Student: A histidine on one target helix touches a tryptophan, a leucine and a tyrosine from the binder. The target is a GyrI-like small molecule binding domain-containing protein from Bhargavaea, and the binder is a nanobody, numbered sequentially rather than by an antibody scheme.

Target: MKLKTVNKQFRLVGVKGTGAFEEFGTLVPKAAQEVIVRSGGIESVAGKEIAVFEPKKSHDHLEGEFYVGLLVDVPLDKVPLGMTYMEVLGHYATARGTMEDLQGLHAALLKQTMESGFHINREEYIVEVYIPADTGEEVEIYLPILSQNTAG

Starting nanobody: QVQLVESGGGLVQAGGSLRLSCAASGSTVSDLTIGWYRQAPGKQRELVAAIFVNGNTSYADSVKGRFTISRGNAKNTVYLQMNSLSVEDTAVYYCAAEDLNTDGSSWAGLYDLYWGQGTQVTVSS

Predicted structure:
């Protein structure tokens, strides 16, 4: 089993959303359209968009926050009205795949992460980076993990 | 749906021992990653020990060598043996479970986490 892990920082300019976790599949694309409307003049890194998601902290934790925006490589002092600049830094398990099977990619990465002996860090955001490609959009998932794993 | 019930907490003198139990229902304990967490008054909840589906274990530095997590499949229960207790170990202890056997039919189901109600451990000086 070859789980890929990295330490990584993300910078983004985006819009905040909140809602039921089960509605994120509807809410996140809506927020992405709002980003297009608001983001004139900001250039993303290689055309990449990004979303960051609050993890569920319990079965009864039904609503969460997210941000959707443009991946940027330098801090921004000023952002368009209604948008926020933020930085997210963490230790992650990661996988890349197609948008057509985004939910399957999440499930596979989660299973691989747990089976590799890593615990999910529910105090950090889950990250999706959307990558333009000739044959369709690809996605990288970054699943925050706790930094210790000394069991054998 | 997974349900967890902690037991075994109580009042203990410093230097003593306690064994906590996390009884699971709704899933087989060997299909779960179980973490023991604790929360002292005024502090954030912290992970102290975990047992993973593959049987590997991990411990916070503050409890290594004193606490042992184990799985009893016959009783569908995860245990936390706590030795050499000190007043700094006083907290509410919770177990939490992540179930790898979910369908993965929705994002909310994939990242679900089930908590017990907690058991109080009080270490007196």
């Amino acid at each position: 089993m070859k789980l890929k892990t990295v330490n990584k920082q993300f910078r983004l300019v985006g819009v905040k959303g909140t809602g039921a976790f089960e509605e994120f599949g509807t809410l996140v694309p809506k927020a992405a359209q709002e980003v297009i409307v608001r983001s004139g003049g900001i250039e993303s890194v290689a055309g990449k968009e990004i979303a960051v998601f609050e993890p569920k902290k319990s079965h009864d934790h039904l609503e969460g926050e997210f941000y959707v925006g443009l991946l940027v490589d330098v801090p921004l002092d000023k952002v368009p009205l209604g948008m926020t600049y933020m930085e997210v830094l963490g230790h992650y398990a990661t996988a890349r795949g197609t948008m057509e099977d985004l939910q399957g990619l999440h499930a596979a990465l989660l299973k691989q992460t747990m089976e590799s002996g890593f615990h999910i860090n529910r105090e950090e955001y889950i990250v999706e980076v959307y990558i333009p490609a000739d044959t369709g959009e690809e996605v990288e998932i970054y699943l925050p993990i706790l930094s210790q794993n000394t069991a054998g | 749906q997974v349900q967890l019930v902690e037991s075994g907490g109580g009042l203990v003198q410093a230097g003593g021992s306690l064994r906590l139990s996390c009884a699971a229902s709704g899933s087989t304990v060997s299909d779960l990653t179980i973490g023991w967490y604790r929360q002292a008054p005024g502090k954030q909840r912290e992970l102290v020990a975990a047992i993973f589906v593959n049987g590997n274990t991990s411990y916070a530095d503050s409890v290594k060598g004193r606490f042992t997590i184990s799985r009893g499949n016959a009783k569908n229960t995860v245990y936390l043996q706590m030795n050499s207790l000190s007043v700094e170990d006083t907290a509410v202890y919770y177990c939490a479970a992540e179930d790898l056997n979910t369908d993965g039919s929705s994002w909310a189901g994939l990242y679900d986490l089930y908590w017990g109600q907690g058991t109080q451990v009080t270490v007196s000086s």

How do they meet?

Tutor: That histidine is target His106, and its partners are Trp107, Leu110 and Tyr111 in the binder's CDR3 loop. CDR2 lies against the target loop around His119. All structures and binding outcomes here are predictions, with no measurements behind them. Each trial changes the incumbent, the best nanobody so far, and is compared with it.

Student: What does Glu98Thr/Tyr111Met do?

Tutor: Predicted binding is greatly reduced, and no reliable complex emerges. In the incumbent, Glu98 forms a salt bridge with target Arg122, while Tyr111 hydrogen-bonds to target His106 and rests against target Leu110, Ile126 and Leu143. Threonine lacks the charge, and methionine the ring and hydroxyl. Either loss could matter.

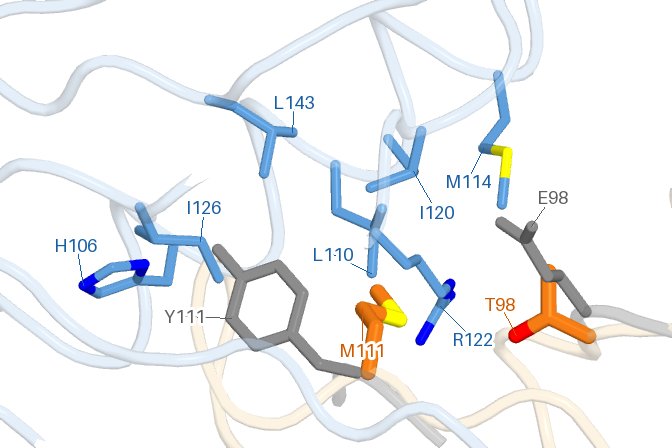
Glu98Thr/Tyr111Met on the incumbent's pose, with old side chains gray, new ones orange and target residues, including His106 and Arg122, blue. The close-ups each come from a single predicted structure, whose polar contacts are dashed; the text follows the consensus of the predictions, so the two can differ.

Student: And Gly35His/Glu98Arg?

Tutor: Predicted binding is again greatly reduced, with no trustworthy pose. Arginine would put a positive charge by target Arg122, and histidine adds bulk in CDR1 where glycine has no steady target contact. Repulsion and crowding are both plausible.

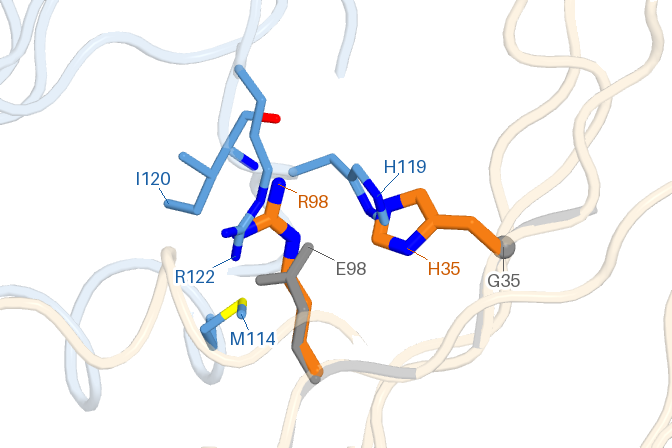
Gly35His/Glu98Arg on the incumbent's pose, with target Met114, His119 and Arg122.

Student: What about Gly104Ala/Gly109Glu?

Tutor: Predicted binding is greatly improved, making this the incumbent. Binder Ala104 keeps the backbone hydrogen bond to target Gln103, which binder Trp107 now also engages. Binder Glu109 gains contact with target Phe21 and Glu22, despite the latter's like charge. Replacing two flexible glycines may steady CDR3, but their contributions cannot be separated.

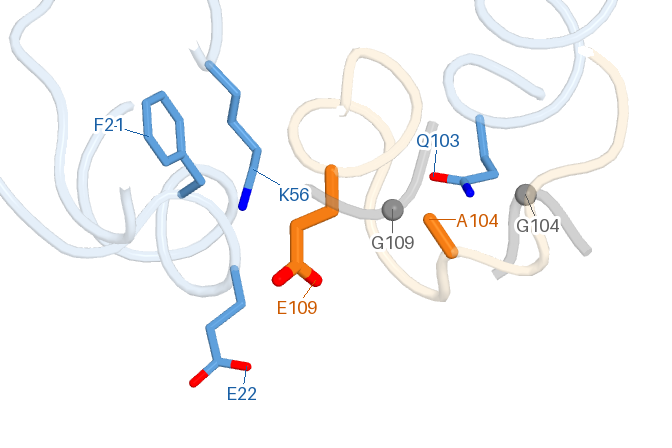
Gly104Ala/Gly109Glu with target Phe21, Glu22 and Gln103.

Student: How does Phe52Tyr/Asp99Gly/Glu109Ala fare?

Tutor: It reduces predicted binding. Tyr52 in CDR2 adds a hydrogen bond to target His119, but binder position 109 loses target Phe21, and binder Leu100 trades target Lys111 and Met114 for target Leu110. Binder position 99 only grazes the target either way, though glycine there might loosen CDR3.

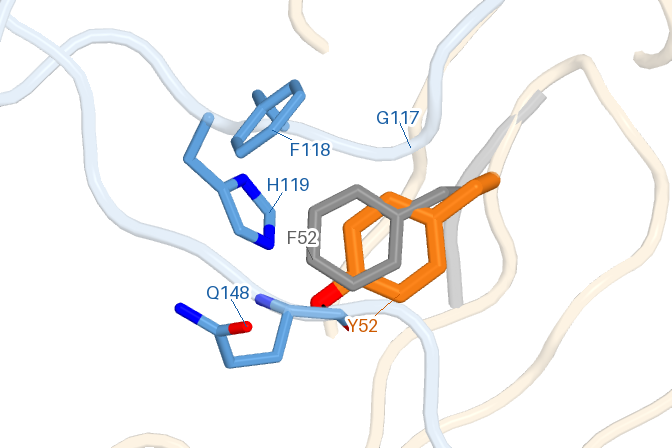
Phe52Tyr beside target Gly117, Phe118 and His119.

Student: And Glu109Ala/Leu113Ile?

Tutor: Predicted binding is essentially unchanged, so the incumbent stays. Binder Ile113 preserves leucine's backbone hydrogen bond with target His59 and its packing against target Lys57 and Arg122. Binder Ala109 makes no lasting contact, suggesting that glutamate's contacts are dispensable, unless isoleucine compensates.

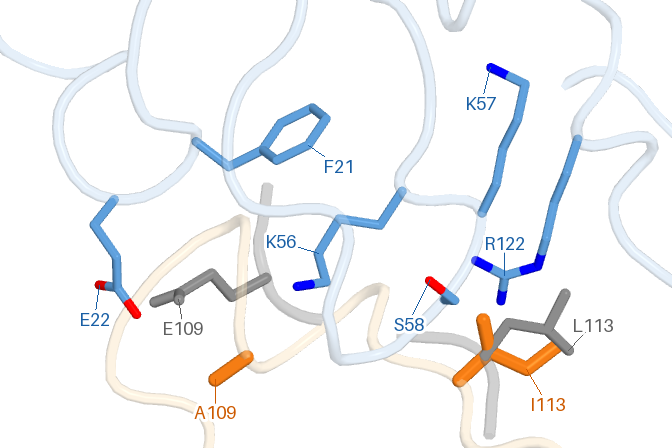
Glu109Ala/Leu113Ile with target Glu22, Lys57 and Arg122.

Student: What comes of Asn56Arg/Tyr59Gln/Glu98Val?

Tutor: Predicted binding is improved, and all three changes carry forward. In CDR2, Arg56 reaches target Thr150 and hydrogen-bonds to the backbone of target Ser116, where the shorter asparagine hardly made contact. Binder position 59 swaps packing against target Ala151 for a backbone hydrogen bond with target Asn149. Binder Val98 still touches target Met114 but loses the salt bridge, a cost the CDR2 gains may outweigh.

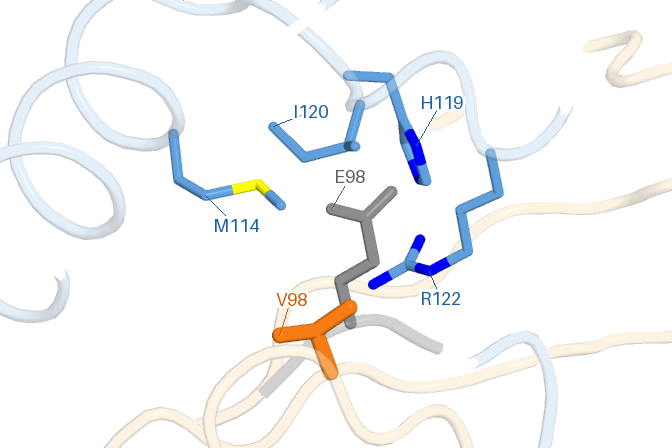
Glu98Val with target Met114 and Arg122.

Student: What does Thr102Pro do?

Tutor: It greatly reduces predicted binding. Neither residue holds a target contact, yet binder Tyr111 loses its hydrogen bond to target His106 and binder Trp107 leaves target Phe24, although other hydrogen bonds appear. Proline restricts the backbone and may distort CDR3.

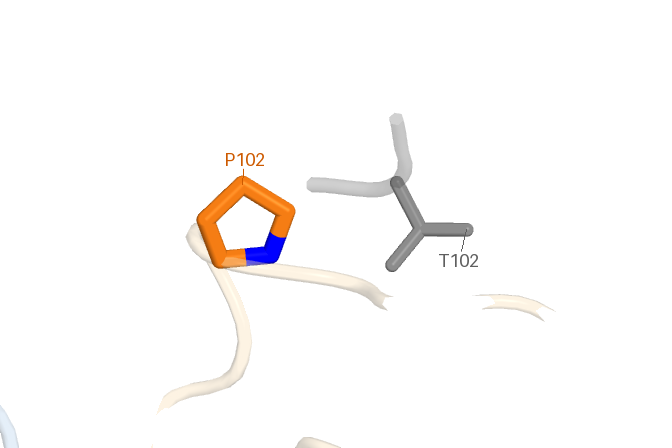
Thr102Pro, with the incumbent laid onto the new pose and no target residue near enough to draw.

Student: And Ser105Lys/Glu109Ser?

Tutor: Here predicted binding is greatly reduced. Binder position 105 only brushes target Gln103 before and after, while binder Ser109 gives up packing against target Glu22. Binder Asp112 even gains a salt bridge with target Lys56. These contacts don't explain so large a drop.

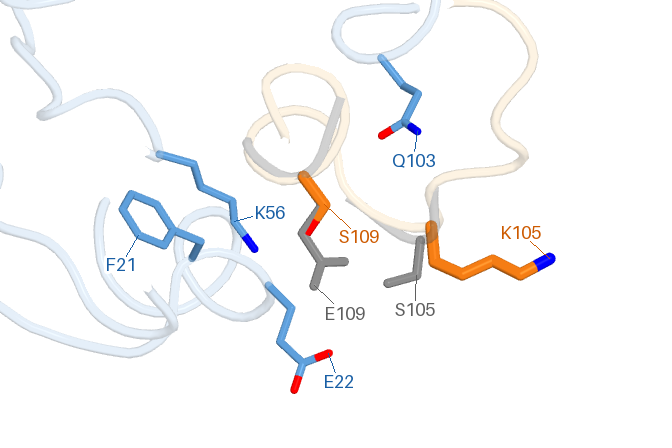
Ser105Lys/Glu109Ser with target Glu22, Lys56 and Gln103.

Student: How about Phe52Tyr/Gln59Tyr?

Tutor: The pair greatly reduces predicted binding. Binder Tyr52 hydrogen-bonds to target Gly117 and His119 but loses phenylalanine's contact with target Phe118. Binder Tyr59 loses the backbone bond to target Asn149. A hydroxyl must shed water to enter an interface, so its new bonds may not repay these losses.

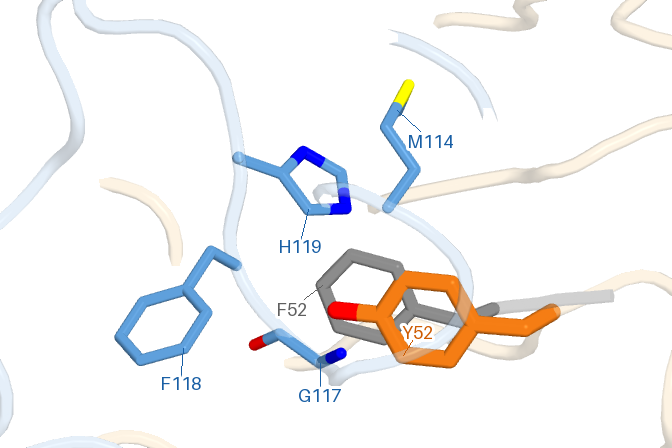
Phe52Tyr with target Met114, Gly117, Phe118 and His119.

Student: What happens with Ser106Asn/Tyr114Thr?

Tutor: Predicted binding is sharply reduced. Binder Asn106 lacks serine's hydrogen bond to the backbone of target Phe21, and binder Thr114 replaces ring packing against target His59 with a hydrogen bond. Binder Trp107 also loses target Phe24, so CDR3 may sit less snugly.

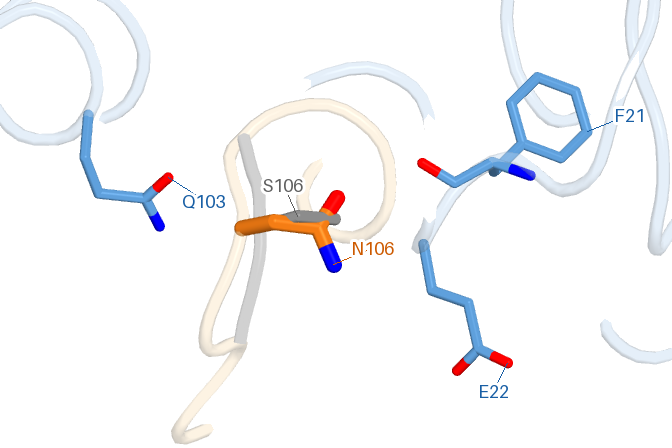
Ser106Asn near target Phe21, Glu22 and Gln103.

Student: And Arg56Ser/Glu109Asp/Tyr114Gln?

Tutor: Together they greatly reduce predicted binding. Binder Asp109 forms a salt bridge with target Lys56, but binder Ser56 loses arginine's hold on target Ser116 and Thr150, and binder Gln114 leaves target His59. One favorable charge pair apparently cannot offset the rest.

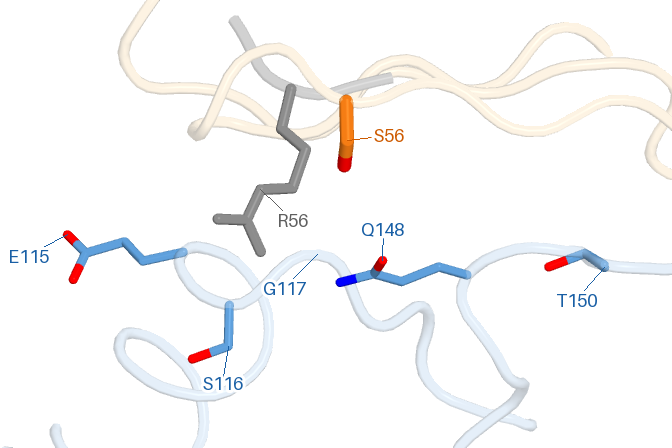
Arg56Ser with target Ser116, Gly117, Gln148 and Thr150.

Student: What of Arg56Thr/Glu109His?

Tutor: Predicted binding is greatly reduced, and the pose is too uncertain to read. Threonine probably cannot match arginine's reach to target Ser116, while histidine would put a ring beside target Glu22. Either could be responsible.

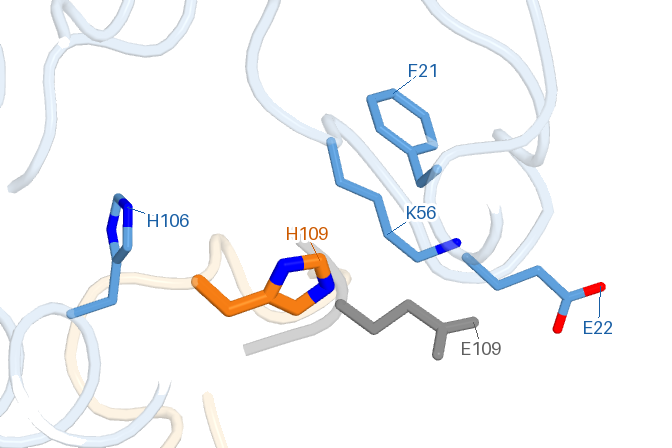
Glu109His on the incumbent's pose, with target Phe21, Glu22 and Lys56.

Student: How does Ser106Thr/Asp112Leu do?

Tutor: It too leaves predicted binding greatly reduced, without a dependable pose. The incumbent's Asp112 hydrogen-bonds to both the backbone and side chain of target His59, which leucine's side chain cannot do. Threonine adds a methyl group that may crowd target Phe21 and Glu22.

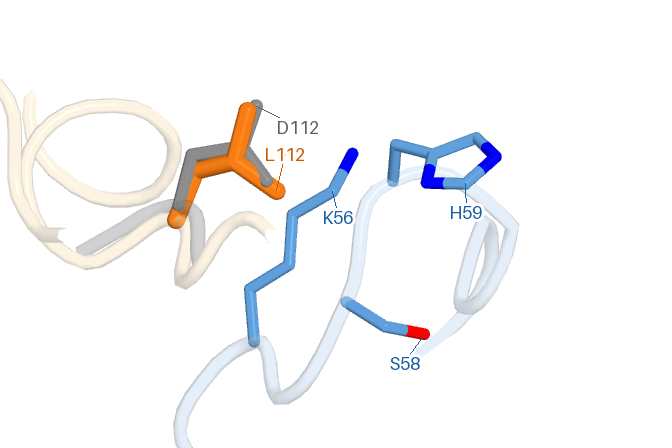
Asp112Leu with target Lys56, Ser58 and His59.

Student: And Val98Glu?

Tutor: Predicted binding is improved, and this becomes the incumbent. Binder Glu98 keeps the contact with target Met114 and restores the salt bridge to target Arg122. As a lone change, it shows that glutamate is preferred to valine here, probably for its charge. The earlier gain therefore seems to have come despite valine.

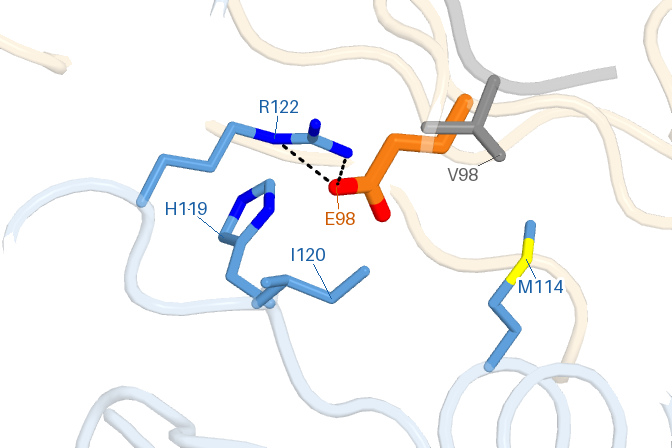
Val98Glu with target Met114 and Arg122.

Student: What does Glu109His do alone?

Tutor: It greatly reduces predicted binding. Binder His109 removes the like charge beside target Glu22 and hydrogen-bonds to target Lys56, but loses target Phe21. Farther away, binder Arg56 loses its present hydrogen bonds to the backbones of target Gly117 and Asn149. The ring may shift how the whole nanobody sits.

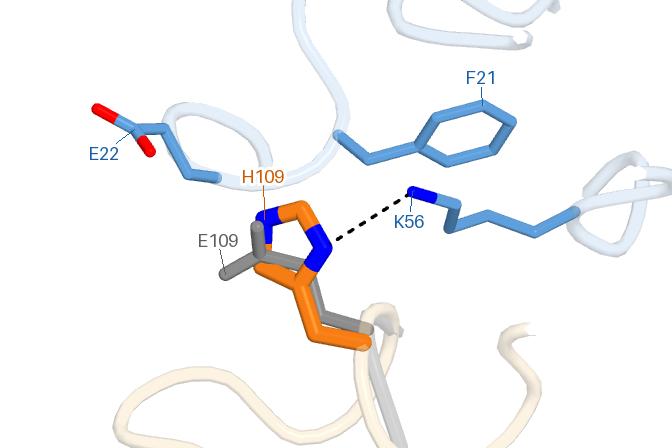
Glu109His beside target Phe21, Glu22 and Lys56.

Student: And Arg56Met/Ser58Tyr/Ser106Asp?

Tutor: Predicted binding is strongly reduced. Binder Met56 cannot donate arginine's side-chain hydrogen bonds, binder Tyr58 touches target Gln148 instead of Asn149, and binder Asp106 brings a negative charge close to target Glu22. Lost bonds and repulsion may both contribute.

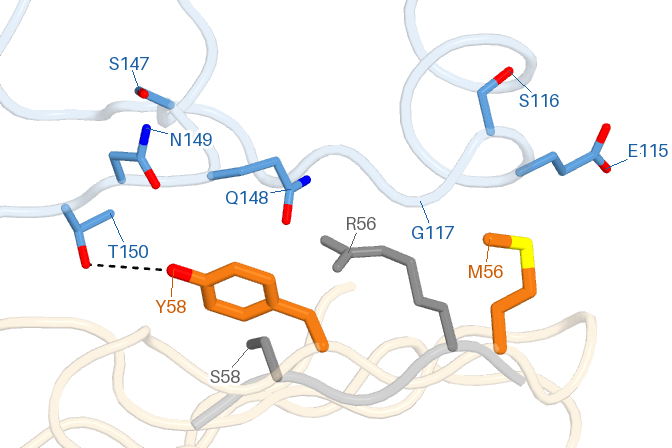
Arg56Met/Ser58Tyr with target Gly117, Gln148 and Asn149.

Student: What about Ser106Asn alone?

Tutor: By itself, it greatly reduces predicted binding. Asparagine touches target Glu22 as serine does, but binder Glu109 loses target Phe21 and binder Arg56 loses both its bonds to the target backbone. The local contact explains little; perhaps the larger side chain displaces the binder.

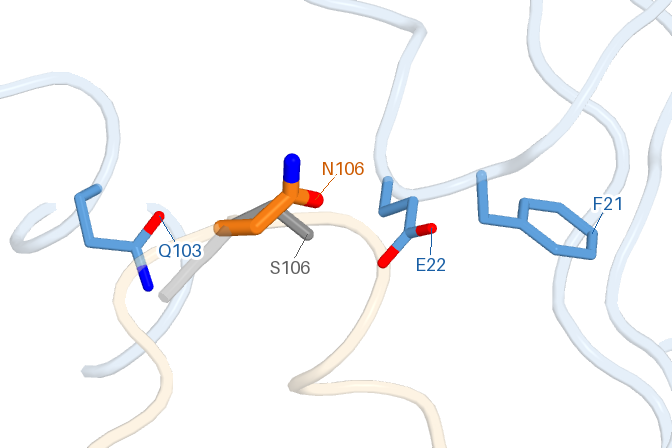
Ser106Asn with target Phe21, Glu22 and Gln103.

Student: Which design is best overall?

Tutor: The incumbent, carrying Asn56Arg/Tyr59Gln/Gly104Ala/Gly109Glu. Its predicted binding is greatly improved over the start, and its interface is modelled with confidence.

Final nanobody: QVQLVESGGGLVQAGGSLRLSCAASGSTVSDLTIGWYRQAPGKQRELVAAIFVNGRTSQADSVKGRFTISRGNAKNTVYLQMNSLSVEDTAVYYCAAEDLNTDASSWAELYDLYWGQGTQVTVSS

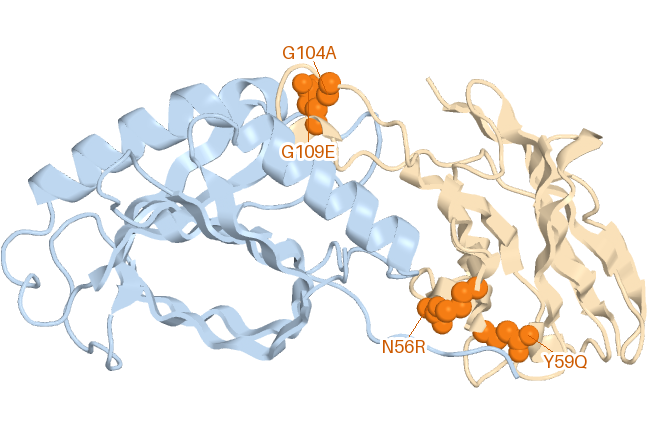
The whole final complex, target pale blue and binder pale orange, with side chains that differ from the start as orange spheres.

Student: So what does this target want from a binder?

Tutor: The predictions favor an aromatic CDR3 core, with Trp107 and Tyr111 against target His106 and nearby hydrophobic residues, although neither is changed in isolation. Around it, binder Glu98 pairs with target Arg122, the preference with the most direct support. Binder Asp112 engages target Lys56 and His59, and binder Tyr114 also leans on that histidine. In CDR2, the favored set is Phe52 against target Phe118 and His119, Gln59, and the long hydrogen-bond donor Arg56 reaching the target backbone, though the evidence comes from combined changes.

Elsewhere in CDR3, the predictions favor a small serine at 106 and Ala104 together with Glu109, while Ala109 with Ile113 does about as well. They disfavor proline at 102, asparagine at 106 and histidine at 109, each on its own, and every trial that replaces binder Arg56, Ser106 or Phe52 reduces predicted binding. Overall, they favor keeping both loops seated over adding a hydrogen bond or salt bridge at the expense of existing contacts.